Fitting a minibinder to a NinB family protein

This site on a NinB family protein from Xanthomonadales mixes aromatic and aliphatic side chains with charges and polar groups. A binder has to cover the greasy patches while supplying partners for any polar atoms it takes out of water. None of these designs has been made or assayed, and the structures and binding effects are all computed.

Target sequence: MKLATESDRTRFIAFVQGQPLPLDVDCKPWRKSRSNDQNAMLWAMYAPLAEHMGYDAEDVHEWMCGHFWGWKDIKVPKTPRNPEGLASVPMRSTTRDENGKRNVIDKATFSKFVEMVDRVAAQAGVFIPMREAA

Starting binder, 83 residues: MREFLREFERHGIDPDIALALYMAMASKGKPNAKAVKEVLENVKRNYGEDSEEYRKAVEAAREVARELDRRFGFRLEAELASQ

This is the structural model for those sequences.
């Protein structure tokens, strides 16, 4: 539950006053999730590209991550179409490091990533109206 | 299709142009000739008809299209040459 206004605080106090004791309450400062805001902006930017090219946003995001950080090969089951058993994936994403551990890129890195997305869209001739971070 | 990103790099084109062309050519099912033409027209508009960037992009797109046609039986090179 987020208490964003004094009105929210007042309502919460009244609620607590109406509860029987003992009562277990845990309060902490609210913080906006940086990764949720980043994802919302990126998916809004990807939508015109994905629609124009006929892809979904996850494909676009994968390619943007590989473009920004580079690609690595991973071992996958060998098939007649893939006799070497290798697939290319990005070195990392905006929310996970090279080892797959959650690691959300900082604001400065995200700004550079957005600039790259905008440059690629410009080369494709696709207009992206939303460029401002939340 | 990721091997074609390396092919674009061998032509020495701008990496951002290369990704734009790759996305147009890496369509599920078959390459999108219309999207490829739109990328090339935009490169021409941005850099100029006589630019090295446009010349390299056209050459790279033709080379990759020829390879896709040879491997998979598409007609992408011909579609790119038509109006």
């Amino acid at each position: 539950m987020k208490l964003a206004t004094e009105s929210d605080r007042t309502r919460f106090i009244a609620f607590v006053q109406g509860q029987p004791l003992p009562l277990d309450v845990d309060c902490k400062p609210w913080r906006k999730s940086r990764s949720n805001d980043q994802n919302a902006m990126l998916w809004a930017m990807y939508a015109p590209l994905a629609e124009h090219m006929g892809y979904d946003a996850e494909d676009v995001h994968e390619w943007m991550c590989g473009h920004f950080w580079g690609w690595k090969d991973i071992k996958v089951p060998k098939t007649p179409r893939n006799p070497e058993g290798l697939a290319s994936v990005p070195m990392r994403s905006t929310t996970r490091d090279e080892n797959g551990k959650r690691n959300v890129i900082d604001k400065a890195t995200f700004s550079k990533f957005v600039e790259m997305v905008d440059r690629v869209a410009a080369q494709a001739g696709v207009f992206i109206p939303m460029r401002e971070a939340a | 299709m990721r091997e074609f990103l390396r092919e674009f790099e061998r032509h020495g084109i701008d990496p951002d142009i290369a990704l734009a062309l790759y996305m147009a050519m890496a369509s599920k099912g078959k390459p999108n000739a219309k999207a490829v033409k739109e990328v090339l027209e935009n490169v021409k508009r941005n850099y100029g008809e006589d630019s090295e960037e446009y010349r390299k992009a056209v050459e790279a797109a033709r080379e990759v299209a020829r390879e896709l046609d040879r491997r998979f039986g598409f007609r992408l090179e011909a579609e790119l040459a038509s109006q």

The binder lays its second helix across the site, flanked by its first and third. Each trial swaps one or two binder residues in the parent, meaning the best design so far.

Trial 1 puts proline in place of Leu5, which touches target Trp71, and asparagine in place of Asp16, which hydrogen-bonds to target His67 and pairs with target Arg119. Modeled together, they appear to impair binding. The Trp71 and His67 contacts survive, but the salt bridge goes. Either the lost charge or proline's strain on a helix could be responsible.

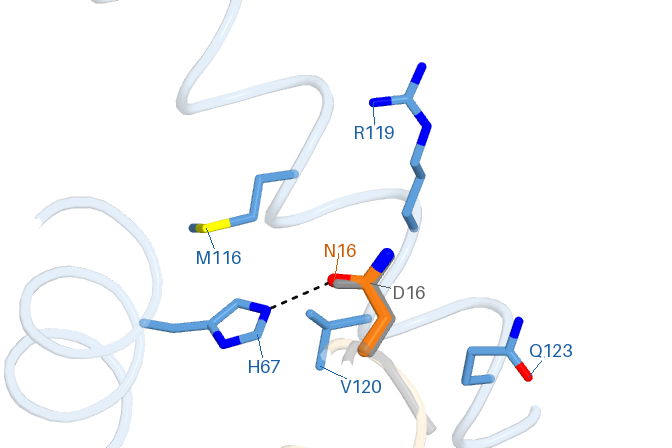
Asparagine (orange) in place of Asp16 (gray), with target residues in blue, including His67, Arg119 and Val120. Only one of the repeated predictions is pictured each time, with dashes for its possible hydrogen bonds; a bond that most other predictions lack is treated as absent in the text.

Trial 2 tries leucine in place of Asp16, with aspartate in place of Glu38, which hydrogen-bonds to target His52. Introduce both and predicted binding declines steeply. No reliable bound arrangement emerges to inspect, though leucine plainly cannot supply either polar interaction of Asp16.

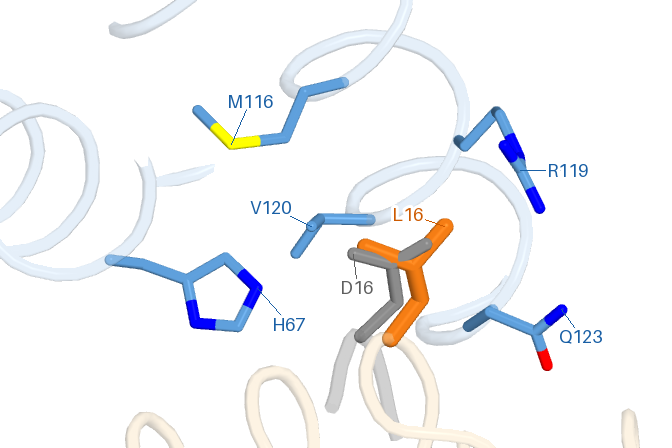
Leucine in place of Asp16, with target His67, Arg119 and Val120.

Trial 3 puts glutamate in place of Asn42, which hydrogen-bonds to the target backbone at Ala122 and Gln123. With this swap, computed binding comes out weaker than the parent's. Glu42 touches Gln123 but makes neither bond, probably because an amide can donate to backbone carbonyls and a carboxylate cannot.

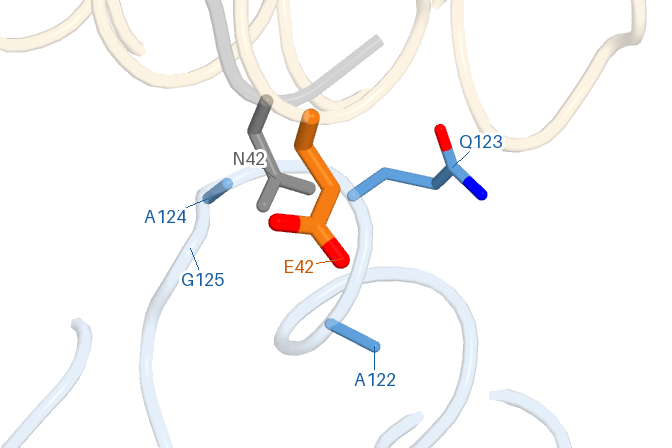
Glutamate in place of Asn42, with target Ala122 through Gly125.

Trial 4 puts valine in place of Ala20, which rests against target Gln123 and Ala124. As modeled, it appears to enhance binding, and the swap is kept. Valine retains both contacts and reaches target Val120, while binder Met23 picks up target Leu49. The extra methyl groups likely fill spare hydrophobic space.

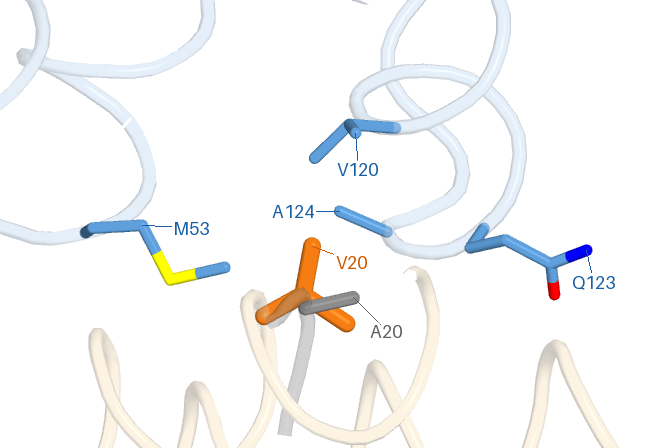
Valine in place of Ala20, with target Met53, Val120, Gln123 and Ala124.

Trial 5 puts glutamate in place of Ala81, which sits in the fifth helix with no lasting target contact. Make this swap and you get no real shift in predicted binding, so the parent stands. The glutamate finds no partner on the target either.

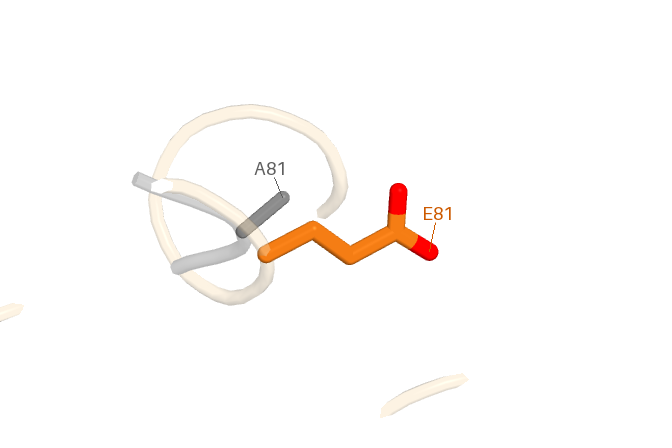
Glutamate in place of Ala81, with no target residue near enough to draw.

Trial 6 puts asparagine in place of Glu38, the partner of target His52. Computed binding comes out about equal to the parent's, and the swap is dropped. Asn38 only grazes the histidine, suggesting that the hydrogen bond is worth little.

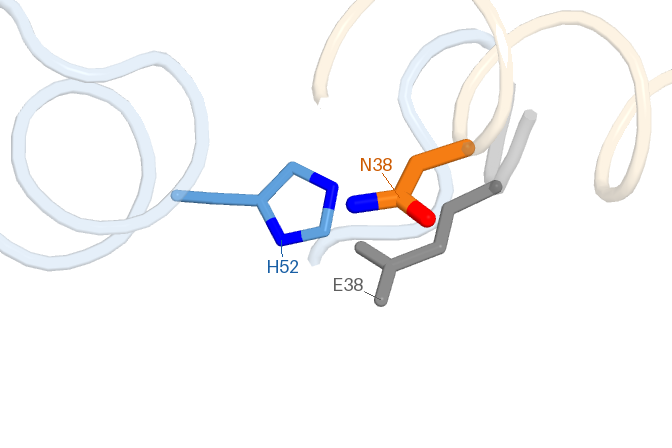
Asparagine in place of Glu38, with target His52.

Trial 7 puts phenylalanine in place of Arg2, which lies against target Trp71 and Ser88. In the model this appears to leave binding unaffected, and the parent stays. The ring touches the same residues, apparently serving no better than arginine's long side chain.

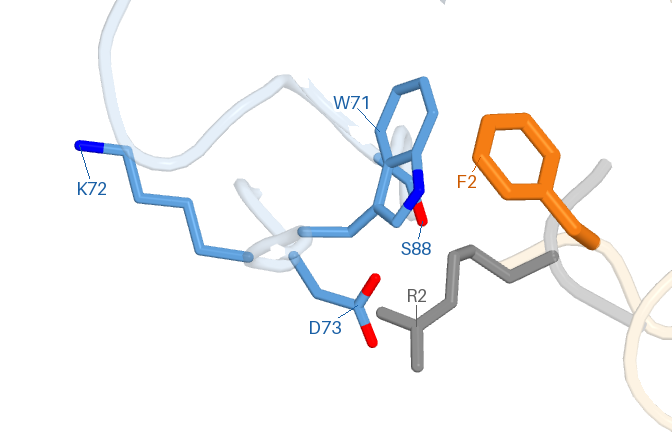
Phenylalanine in place of Arg2, with target Trp71, Asp73 and Ser88.

Trial 8 combines arginine in place of Asp16, the partner of target Arg119, with glycine in place of Ser27, whose backbone hydrogen-bonds to target Tyr55. Introduce these and you get a large decline in predicted binding. Arg16 brings positive charge up to Arg119 and loses the bond to target His67, while Gly27 loses the bond to Tyr55. Repulsion is a likely cause, though a looser loop may contribute.

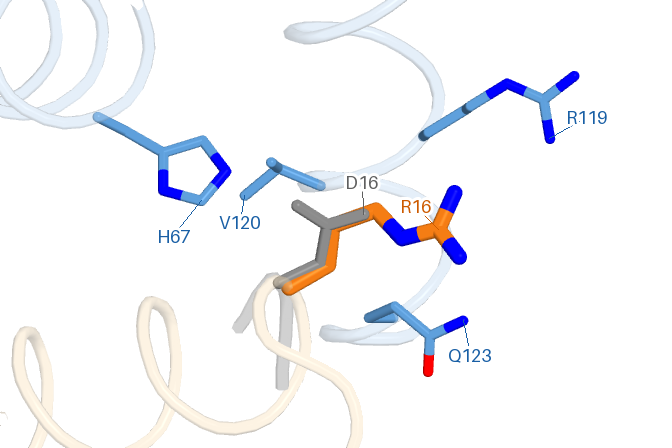
Arginine in place of Asp16, with target His67, Arg119, Val120 and Gln123.

Trial 9 puts arginine in place of Ser27, next to target Tyr55, and leucine in place of Ala35, which scarcely reaches target Met53. With both, computed binding comes out stronger, and this becomes the parent. Arg27 lies against Tyr55 and hydrogen-bonds to the Met53 backbone, while Leu35 packs against that methionine. Together they seem to outweigh losses that include the bond from binder Glu38 to target His52, but the credit cannot be divided.

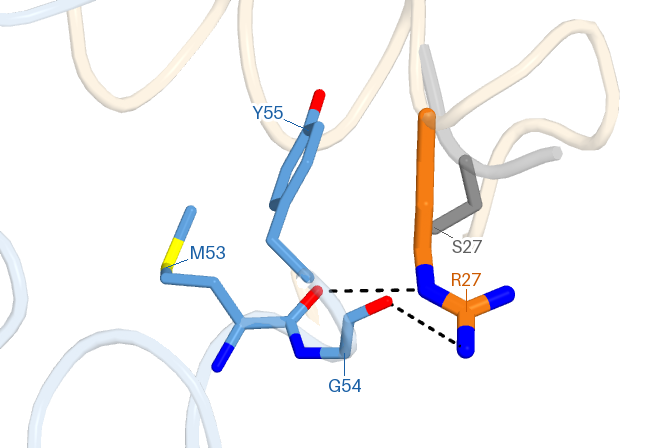
Arginine in place of Ser27, with target Met53, Gly54 and Tyr55.

Trial 10 puts asparagine in place of Ile17, which leans on target Gln123. The modeled swap appears to impair binding. Asn17 hardly meets Gln123, binder Tyr47 loses its bond to that glutamine, and binder Asn42 loses its bond to target Ala122. Isoleucine may be bracing this polar network.

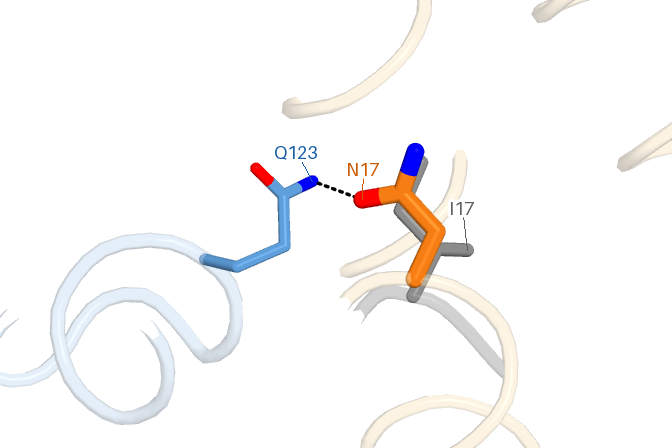
Asparagine in place of Ile17, with target Gln123.

Trial 11 puts threonine in place of Val39, which now only brushes target Gln123. Introduce it and predicted binding holds about level, so valine stays. The similarly shaped threonine is just as marginal, which probably explains the tolerance.

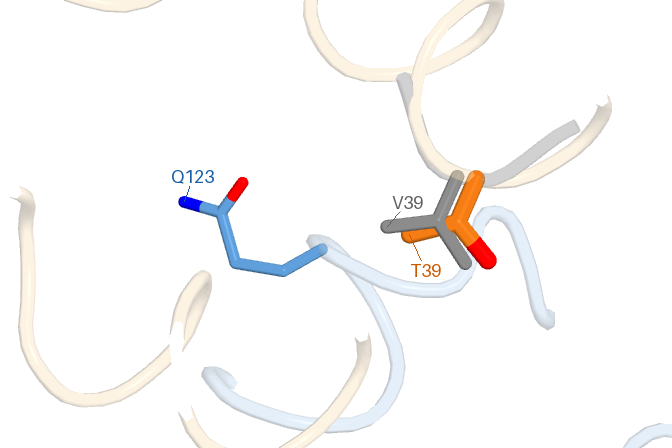
Threonine in place of Val39, with target Gln123.

Trial 12 puts lysine in place of Leu19, which nestles among target Trp63, His67 and Val120. With lysine, computed binding comes out far weaker than the parent's. The complex cannot be placed with confidence, and the likely trouble is the cost of burying a charge in a largely nonpolar patch.

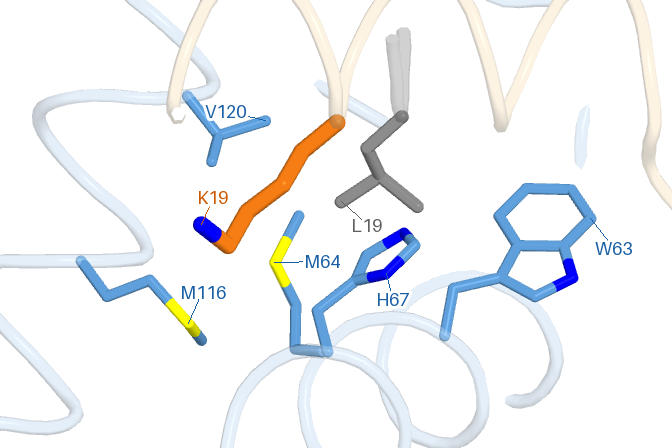
Lysine in place of Leu19, with target Trp63, Met64, His67 and Val120.

Trial 13 puts leucine in place of Glu7 and tyrosine in place of Phe74, neither of which has a steady target contact. Modeled together, they appear to enhance binding, and both are carried forward. Tyr74 hydrogen-bonds to target Arg81, while Leu7 stays off the interface. The new hydroxyl is a plausible explanation, but neither swap is tested alone.

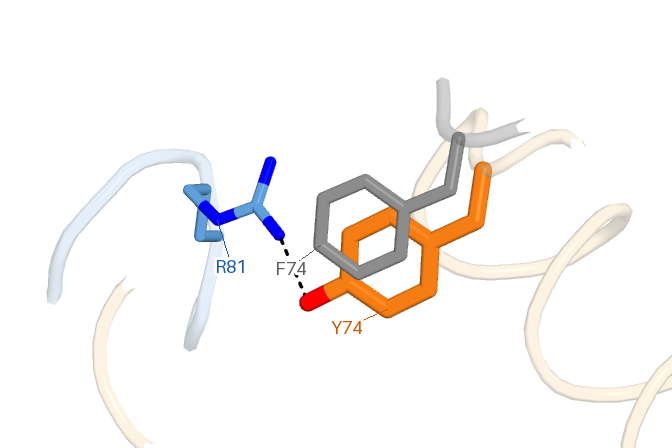
Tyrosine in place of Phe74, with target Arg81.

Trial 14 puts phenylalanine in place of Leu19, in the patch around target Trp63, and arginine in place of Leu35, which covers target His52 and Met53. Make both swaps and predicted binding falls sharply. Phe19 adds target Met64, but binder Asp16 slips off target Val120, and Arg35 trades Met53 for a bond to the His52 backbone. Crowding by the ring or lost hydrophobic cover could outweigh the new contacts.

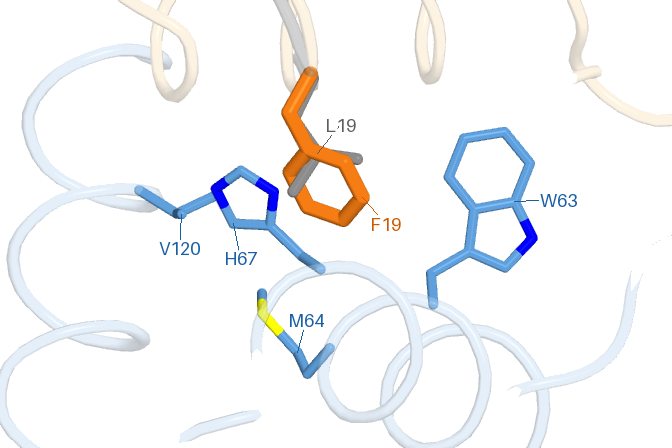
Phenylalanine in place of Leu19, with target Trp63, Met64, His67 and Val120.

Trial 15 puts valine in place of Met1, which touches target Trp63, Trp71 and Ser88, and glutamate in place of Ile17, beside target Gln123. Computed binding comes out far weaker than the parent's. Val1 keeps its partners, but Glu17 nearly loses Gln123, and binder Asn42 and Tyr47 lose their hydrogen bonds to the target. The echo of trial 10 points toward position 17.

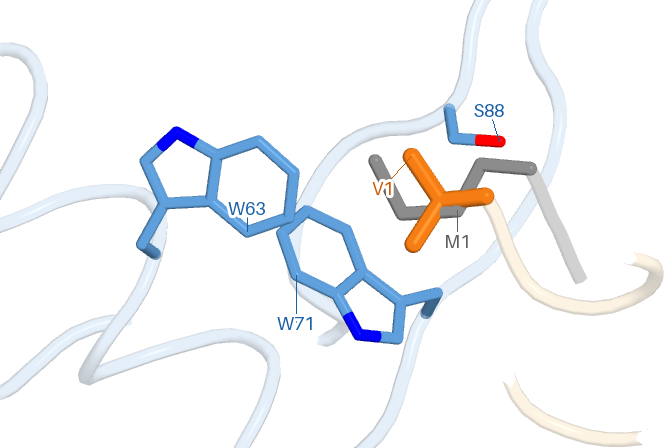
Valine in place of Met1, with target Trp63, Trp71 and Ser88.

Trial 16 puts leucine in place of Ala24, which grazes target Met53, and lysine in place of Arg27, which lies on target Tyr55. In the model the pair appears to impair binding. Leu24 meets Met53 and Lys27 bonds to its backbone, yet binder Met1 loses its contacts. Added bulk may tilt the binder enough to lift its amino terminus.

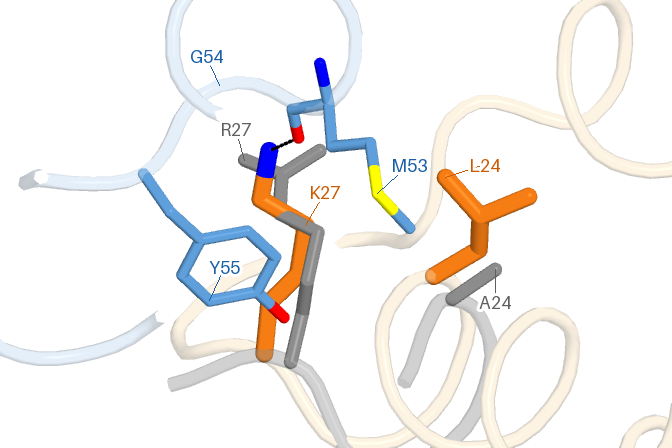
Lysine in place of Arg27 and leucine in place of Ala24, with target Met53, Gly54 and Tyr55.

Trial 17 puts alanine in place of Glu38, by now only just touching target His52. Trim this side chain and you get essentially no shift in predicted binding, so the parent is retained. Ala38 makes no steady contact, further evidence that this position contributes little.

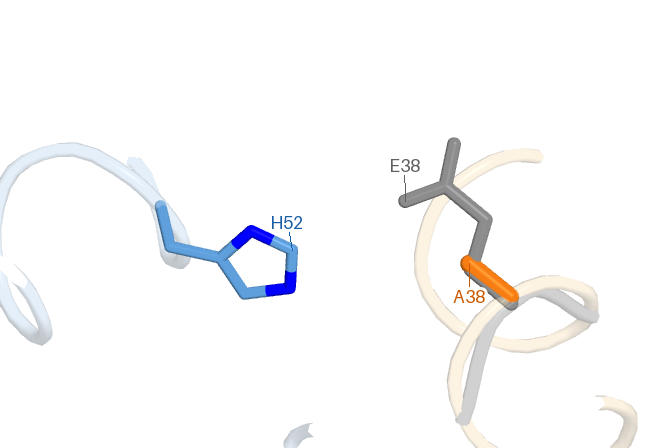
Alanine in place of Glu38, with target His52.

Trial 18 puts threonine in place of Asp16, the partner of target His67 and Arg119, and tryptophan in place of Ala24, near target Met53. With these, computed binding comes out far weaker. Trp24 covers target His52 and Met53, but Thr16 makes neither of aspartate's polar interactions, and binder Tyr47 and Tyr74 lose their hydrogen bonds. Both the missing charge and the bulk may matter.

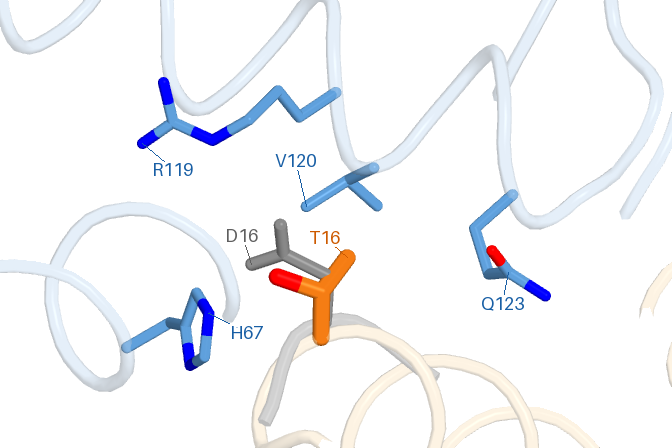
Threonine in place of Asp16, with target His67, Arg119, Val120 and Gln123.

Trial 19 puts lysine in place of Arg27, on target Tyr55, and lysine in place of Asn46, which skims target Ala122 and Gln123. As modeled, they appear to leave binding unaffected, and neither is kept. Lys27 shifts to target Gly54 and bonds to its backbone, while Lys46 stays peripheral. Lysine thus seems acceptable at 27, which casts suspicion on Leu24 in trial 16.

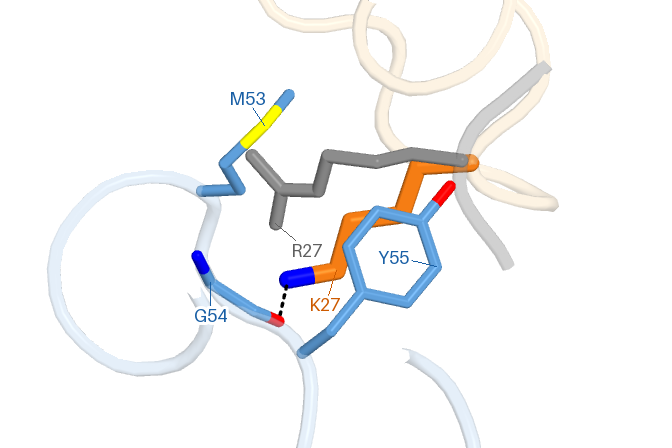
Lysine in place of Arg27, with target Met53, Gly54 and Tyr55.

The best design comes from trial 13 and carries Leu7, Val20, Arg27, Leu35 and Tyr74. It is predicted to bind far better than the start, with a confidently modeled interface.

Final sequence: MREFLRLFERHGIDPDIALVLYMAMARKGKPNAKLVKEVLENVKRNYGEDSEEYRKAVEAAREVARELDRRFGYRLEAELASQ

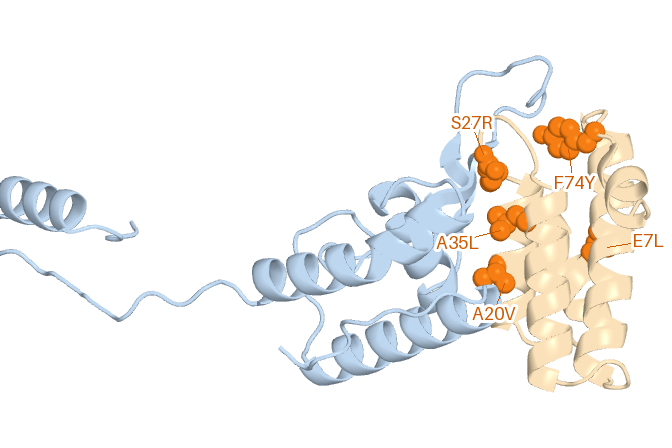
The final complex, with the target pale blue, the binder pale orange and side chains that differ from the start as orange spheres.

The predictions favor an interface carried by the binder's second helix. Position 16 wants aspartate, facing target His67 and Arg119; every design lacking it fares worse, although each also carries another swap. Around it they favor moderately sized aliphatic side chains: leucine at 19 against target Trp63 and Val120, isoleucine at 17 against target Gln123, and valine at 20, the only gain traced to a single swap. Position 42 suits asparagine, which can donate hydrogen bonds to the target backbone.

Toward the edges, the models favor arginine at 27 together with leucine at 35, around target Met53 and Tyr55, and tyrosine at 74 near target Arg81, tested only alongside Leu7. Binder positions 2, 39 and 81 tolerate the swaps tried, as 38 does asparagine or alanine. The things to avoid are polar residues at 17, a charge at 19, a carboxylate at 42 and, less certainly, extra bulk at 19 or 24, where added contacts come with weaker predicted binding.